Interviewer: The starting design is a 63-residue minibinder against the peptidoglycan L-alanyl-D-glutamate endopeptidase CwlK from Neisseriales.

Target: MALHLSSRHESSEFIPKEYSHSSRIKLTLQEEQLVPPPPLPPEAFRDAINEQPRLSGADRDWSRLDPAFVQTVLRVMAKMEARGFPMTLLEGYRSAARQDALAGQATLVTKAKGGQSKHQYGLAVDLAPVRNGKVVISERDPWAMQAYVALGEEAGAASLTWGGNWSFKDYGHIERSGSLKQLLSANNKPTGR

Starting binder: GLQAILDDYARRLAEDPPDDMEELEAVYQEHEAAAVEENGGVFPPDVEAEMLRIGEPYAAQPR

Predicted structure:
């Protein structure tokens, strides 16, 4: 199936107001700032948290993430919704302390330390599809897996990295591409911008 | 052989832990390619399982 619909400009979404205000129309077409969705009610996450109890401590505050990254993620999520897979944020920002605590809880023999996750720099999110008002994270659910595969396609088209392509599969994870060393070094360099 | 590739993979991760998942994946793929070449073009499932086990402590958590 051709994927030409995934390349549609989000600025082409119809604005129902019919002011014919040329500056308003131009502003709408030129300023494509997406607003993060309101949080889902807590009951939407109940089954997901029962499956993965660590999600109860997850931060879902979009304002703690890199603003440019948020805009790219929101565009991906809008395309996902158009394909029949509305998505929600499972976890965004992750503090170094939370990362250390999670690394120390499981069967891990060594310590993945703070600073080793793009979540800690606001450059990664974990998303999940929503069906019938409930967050569905199970990889054994065929519909949820269809959503994750579509997420990989849309994230790749947006030049993001999808954790489903990793050998250590993380199907809900998308992040800004590039190694942390590369990204942090570029942020420290004077770019004239 | 295959055990030497597994030993090198474990040593490489321990001596220079990856800073993120992209670096971990790069190390994994390098050793996967070596194992595939050593095993006549097939990535053995038992080697894959062991590499996942060895690398898991270095993966970003949780999924």
């Amino acid at each position: 199936m051709a994927l030409h619909l995934s390349s549609r400009h989000e600025s082409s979404e119809f604005i129902p107001k019919e002011y014919s205000h040329s500056s308003r129309i131009k502003l709408t077409l030129q300023e494509e700032q997406l607003v993060p969705p309101p949080p889902l009610p807590p009951e939407a996450f109940r089954d997901a948290i029962n499956e993965q109890p660590r999600l109860s401590g997850a931060d879902r505050d979009w304002s703690r993430l890199d603003p440019a990254f948020v805009q790219t993620v929101l565009r991906v999520m809008a395309k996902m919704e158009a394909r029949g897979f509305p998505m929600t944020l499972l976890e965004g920002y992750r503090s170094a302390a939370r990362q250390d605590a999670l690394a120390g809880q499981a069967t891990l023999v060594t310590k993945a330390k703070g600073g080793q996750s793009k979540h800690q720099y606001g450059l990664a999110v974990d998303l999940a599809p929503v069906r019938n008002g409930k967050v569905v994270i199970s990889e054994r659910d065929p519909w949820a897996m269809q959503a994750y595969v579509a997420l990989g396609e849309e994230a790749g088209a947006a030049s993001l990295t999808w954790g489903g392509n990793w050998s250590f599969k993380d199907y809900g994870h998308i992040e800004r591409s590039g190694s942390l060393k590369q990204l942090l070094s570029a942020n420290n360099k004077p770019t004239g911008r | 052989g295959l055990q030497a590739i597994l030993d090198d993979y474990a040593r490489r991760l321990a001596e220079d832990p990856p800073d993120d998942m992209e670096e971990l994946e790069a190390v994994y793929q390098e050793h996967e390619a070596a194992a595939v070449e050593e095993n006549g073009g097939v990535f053995p499932p038992d080697v894959e399982a062991e590499m996942l086990r060895i690398g898991e402590p270095y993966a970003a958590q949780p999924r």

How does it sit?

Designer: All structures and binding effects here are computed, not measured. The binder's Met21, Leu24, Glu25 and Tyr28 in helix 2, with Leu52 in helix 3, gather around the target loop of Trp166, Ser167 and Phe168. Binder loop residues Asp19 and Asp20 meet target Lys181 and Leu180, while the terminal Arg63 pairs with target Asp170.

Interviewer: Does alanine in place of Asp20 strengthen binding?

Designer: No, predicted binding gets far weaker. Asp20 rests against target Leu180 and hydrogen-bonds to its backbone. A methyl side chain cannot make that bond, which may be why the variant has no reliable pose.

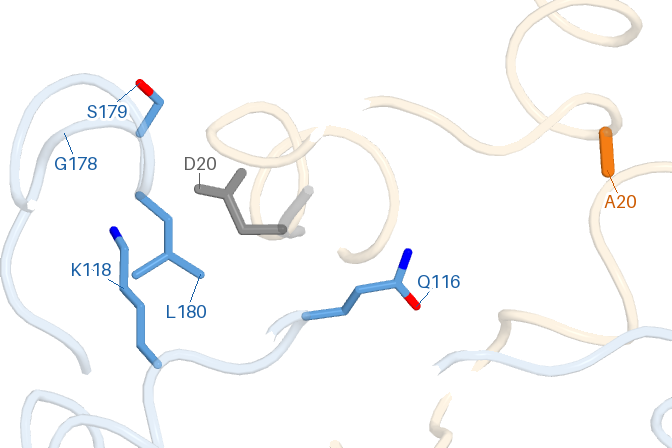
Alanine (orange) in place of Asp20 (gray), overlaid on the earlier pose near target Ser179 and Leu180 (blue). Each close-up shows one of several predicted models, with close polar atoms joined by dashes; the text follows the consensus of the predictions, so the two can differ.

Interviewer: With serine in place of Asp19 and glutamine in place of Glu25, is the binder tighter or looser?

Designer: Far looser, by prediction. Asp19 forms a salt bridge with target Lys181, and Glu25 hydrogen-bonds to target Ser167. Both negative charges go and the placement becomes uncertain, but neither mutation can be blamed alone.

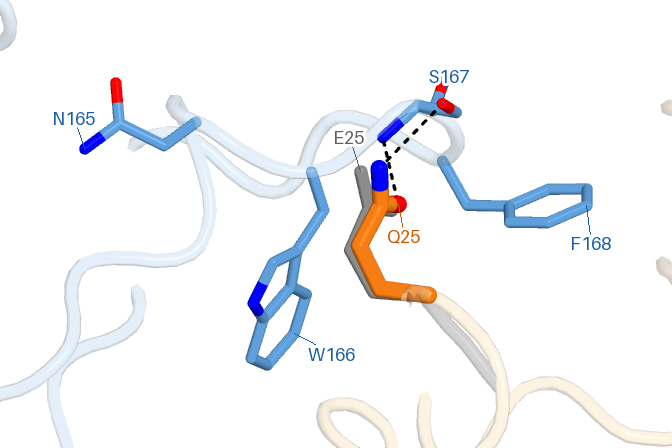
Glutamine in place of Glu25, with target Trp166, Ser167 and Phe168.

Interviewer: Should histidine in place of Glu23 count as a gain of binding?

Designer: No, it is predicted to lose binding. Glu23, in helix 2, only grazes target Ser179 and Lys181. Attraction to the lysine may matter, but there is no dependable pose to check.

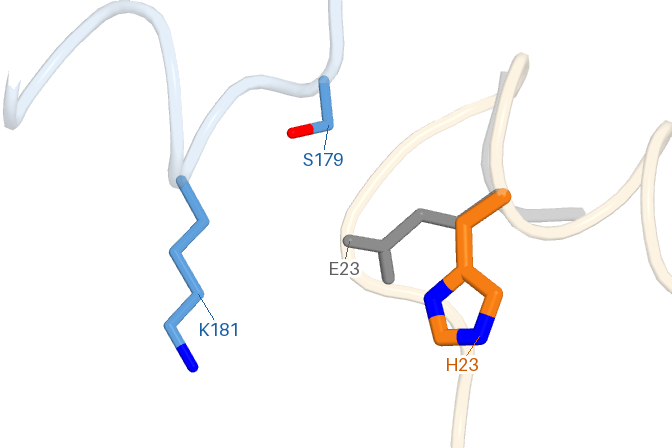
Histidine in place of Glu23, with target Ser179 and Lys181.

Interviewer: Is binding preserved with phenylalanine in place of Gly55?

Designer: No, computed binding is greatly reduced. Gly55, in helix 3, lies just against target Phe168. The variant finds no convincing fit, perhaps because a ring needs more room.

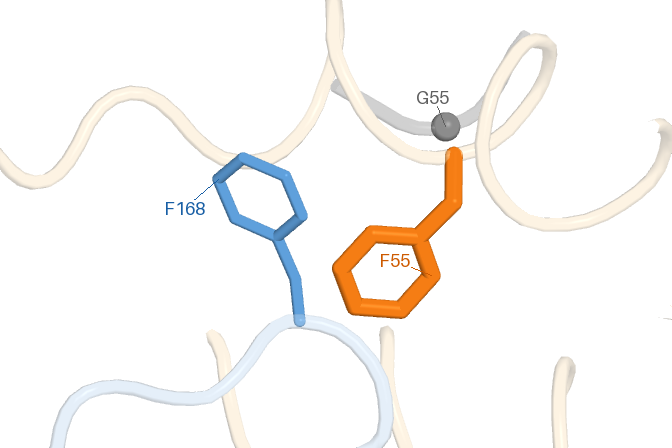
Phenylalanine in place of Gly55, with target Phe168.

Interviewer: Would tryptophan in place of Pro57 disrupt binding?

Designer: Yes, modelled binding weakens. Pro57, in helix 3, leans on target Leu108. A bulky indole may not suit that contact, though the variant's position is unresolved.

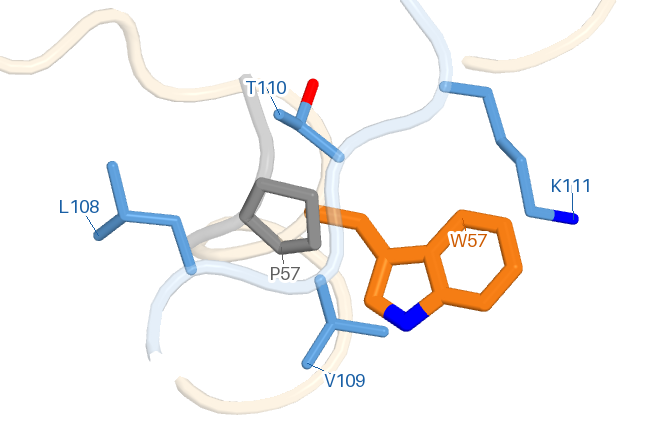
Tryptophan in place of Pro57, with target Leu108 through Lys111.

Interviewer: Does tryptophan in place of Gly55 strengthen binding?

Designer: No, predicted binding gets far weaker, with no trustworthy pose. Both aromatic replacements fare badly, suggesting that helix 3 passes too close to target Phe168 to allow bulk here.

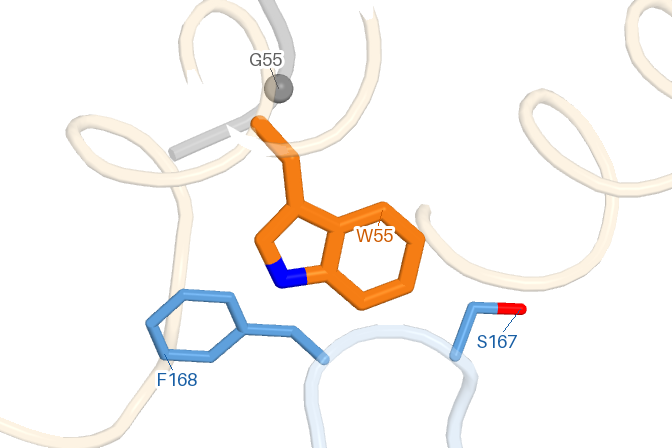
Tryptophan in place of Gly55, with target Ser167 and Phe168.

Interviewer: The baseline is still the starting design. Is lysine in place of Leu52 tighter or looser?

Designer: Neither; predicted affinity is about the same, so leucine stays. Leu52 contacts target Ser167 and Phe168. Lysine keeps the Phe168 contact, plausibly through its hydrocarbon stem.

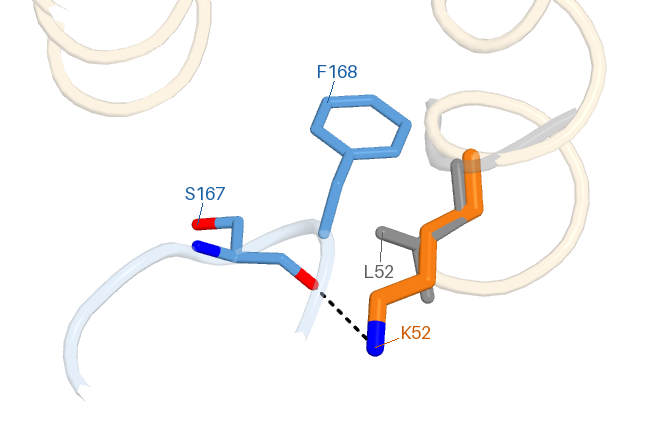
Lysine in place of Leu52, with target Ser167 and Phe168.

Interviewer: Is glutamate in place of Ala60 a gain-of-binding mutation?

Designer: Yes, it gains predicted binding and becomes the baseline. Ala60, in helix 3, merely brushes target Gln99. Glutamate forms a salt bridge with target Arg94 and hydrogen-bonds to target Ser117, while its backbone bonds to Gln99. These polar contacts apparently outweigh binder Pro57 losing its contact with target Leu108.

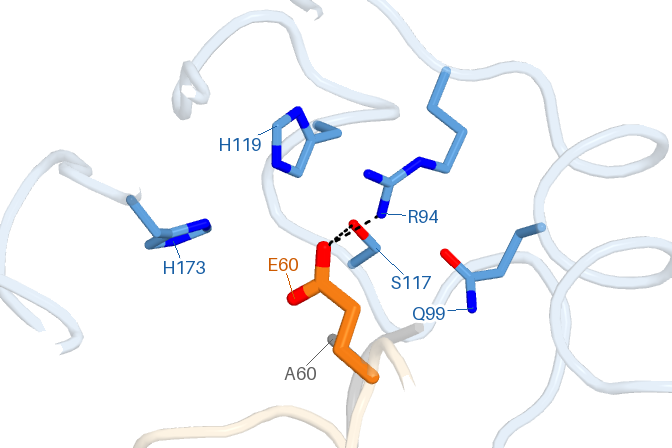
Glutamate in place of Ala60, with target Arg94, Gln99 and Ser117.

Interviewer: Is binding preserved with tryptophan in place of Tyr9?

Designer: Preserved and improved, by prediction, so it is carried forward. Either ring at this helix 1 position only skims target Phe168, so the contacts don't explain the gain.

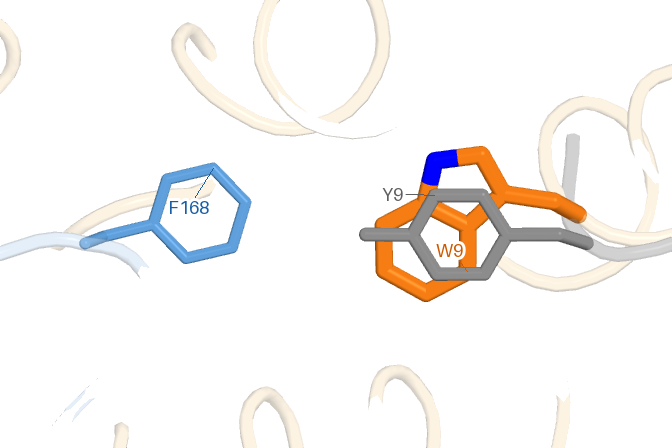
Tryptophan in place of Tyr9, with target Phe168.

Interviewer: Would leucine in place of Pro62 disrupt binding?

Designer: No, it enhances computed binding and joins the baseline. Pro62, late in helix 3, has no consistent contact by now, whereas leucine rests on target Gln116. The pose also shifts: binder Trp9 settles onto target Phe168, and binder Glu60 and Gln61 onto target Ala103. Meanwhile, binder Asp20 loses its hold on target Leu180, and Glu60 its bridge to target Arg94. The gain may reflect the whole rearrangement.

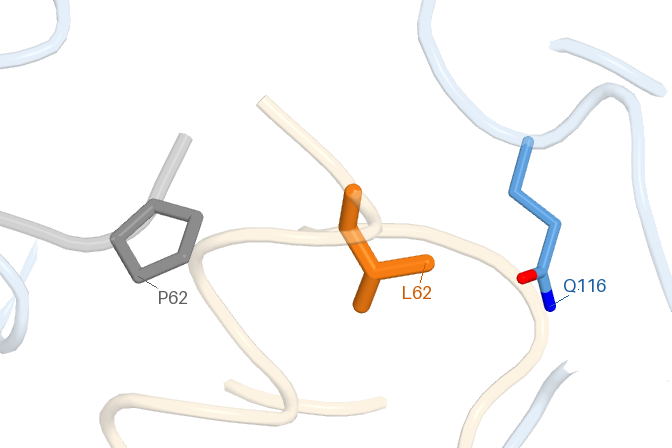
Leucine in place of Pro62 near target Gln116, with the old binder overlaid on the new pose.

Interviewer: Does glycine in place of Asp19 strengthen binding?

Designer: No, predicted binding stays about the same, and the baseline stands. Asp19 now pairs with target Lys113, while glycine only brushes target Gly114 through Gln116. That salt bridge seems dispensable.

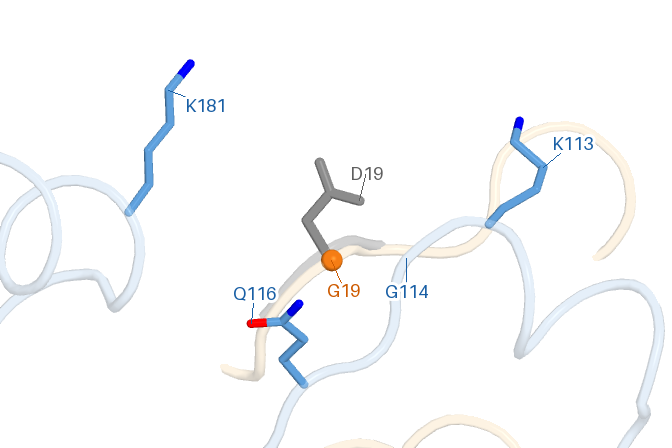
Glycine in place of Asp19, with target Lys113, Gly114 and Gln116.

Interviewer: Is arginine in place of Leu52 tighter or looser than the baseline?

Designer: Looser in the prediction, so leucine remains. Arginine adds a hydrogen bond to the backbone of target Ser167 but gives up target Phe168. Since lysine keeps that contact and is neutral, covering the ring may matter more.

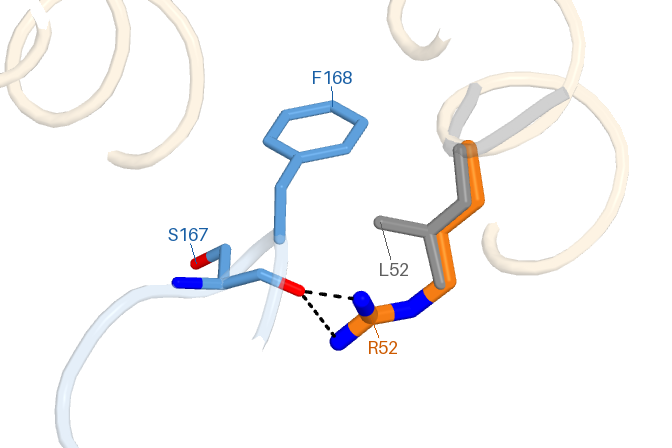
Arginine in place of Leu52, with target Ser167 and Phe168.

Interviewer: Should leucine in place of Asp20 be considered a gain?

Designer: No, it brings a large predicted loss and is dropped. Asp20 now only grazes target Ser179 and Leu180, and the variant cannot be placed reliably, so contacts explain little. Together with the alanine trial, this suggests the binder loop needs a polar or acidic group here.

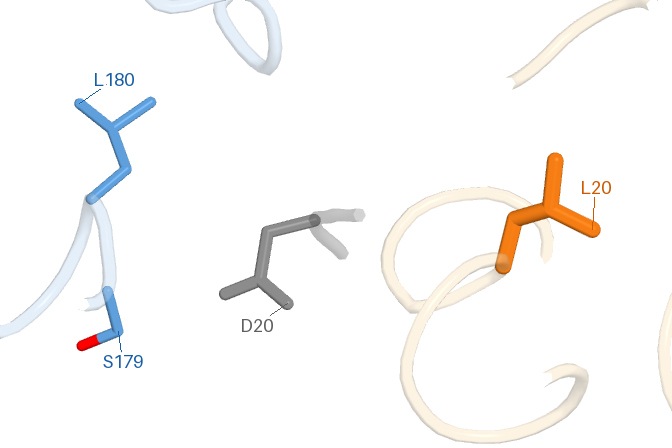
Leucine in place of Asp20, overlaid on the earlier pose near target Ser179 and Leu180.

Interviewer: Is binding preserved with phenylalanine in place of Asp19 and valine in place of Leu62?

Designer: Preserved and improved in the prediction, and both enter the baseline. Phe19 trades the bridge to target Lys113 for packing against target Gln116, Leu180, Lys181 and Leu184, plus a backbone-to-backbone hydrogen bond with Gln116. Those leucines plausibly welcome a nonpolar ring. Val62 meets target Gly115 instead of Gln116. Binder Asp20 bonds to the target backbone at Leu180 and Lys181, and binder Glu22 contacts target Ser179. The trial doesn't separate the two mutations' contributions.

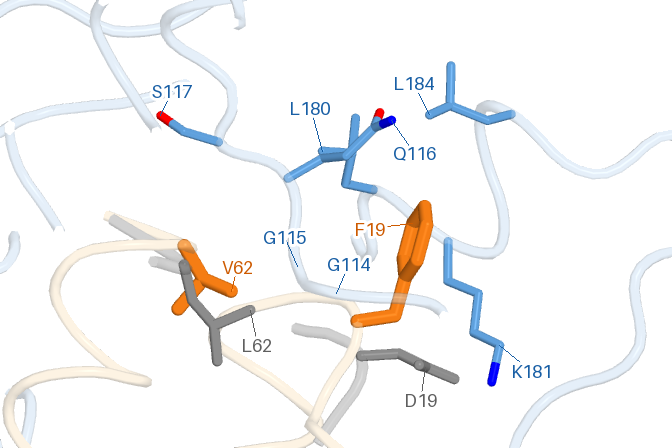
Phenylalanine in place of Asp19 and valine in place of Leu62, with target Gly115, Gln116, Leu180, Lys181 and Leu184.

Interviewer: Would glycine in place of Glu25 disrupt binding?

Designer: Yes, predicted binding is severely disrupted, so glutamate stays. Glu25 lies against target Trp166 and Ser167, hydrogen-bonding to the serine's side chain and backbone. Glycine removes that reach and may loosen helix 2, and no credible pose emerges.

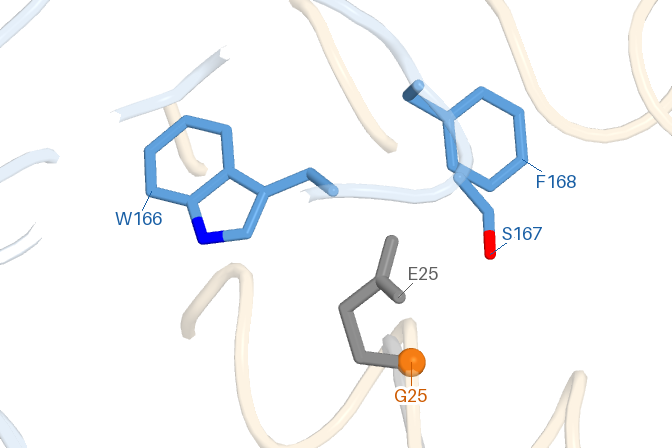
Glycine in place of Glu25, overlaid on the earlier pose near target Trp166, Ser167 and Phe168.

Interviewer: Which design is best overall?

Designer: The one carrying Trp9, Phe19, Glu60 and Val62. It is predicted to bind far better than the start, with a confidently modelled interface.

Final binder: GLQAILDDWARRLAEDPPFDMEELEAVYQEHEAAAVEENGGVFPPDVEAEMLRIGEPYAEQVR

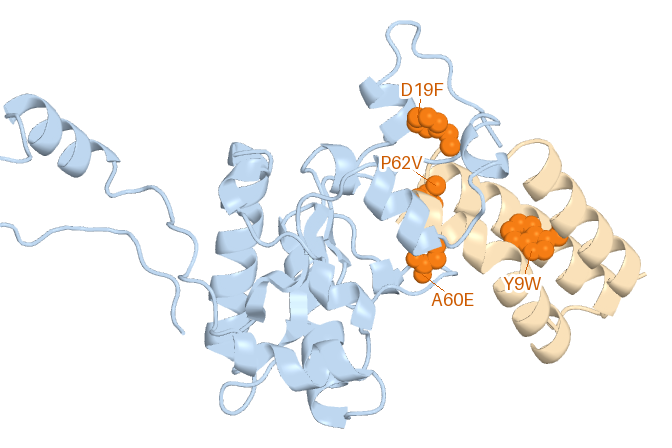
The final complex, with the target pale blue, the binder pale orange and side chains changed from the start as orange spheres.

Interviewer: What does this target want from a binder?

Designer: The predictions favor nonpolar cover for target Phe168, supplied by binder Trp9, Leu24, Tyr28, Leu52 and Ala59, with Glu25 hydrogen-bonding to target Ser167. At the target helix bearing Leu180, they favor binder Asp20 for backbone hydrogen bonds and Glu23 to pair with target Lys181. Aromatic Phe19 fits beside them, though it is assessed only together with Val62. Binder position 60 suits glutamate, which ends up paired with target Arg54, and position 62 an aliphatic side chain.

On the binder, the predictions argue against nonpolar replacements for Asp20, histidine at 23, glycine at 25, arginine at 52, aromatic bulk at 55 and tryptophan at 57.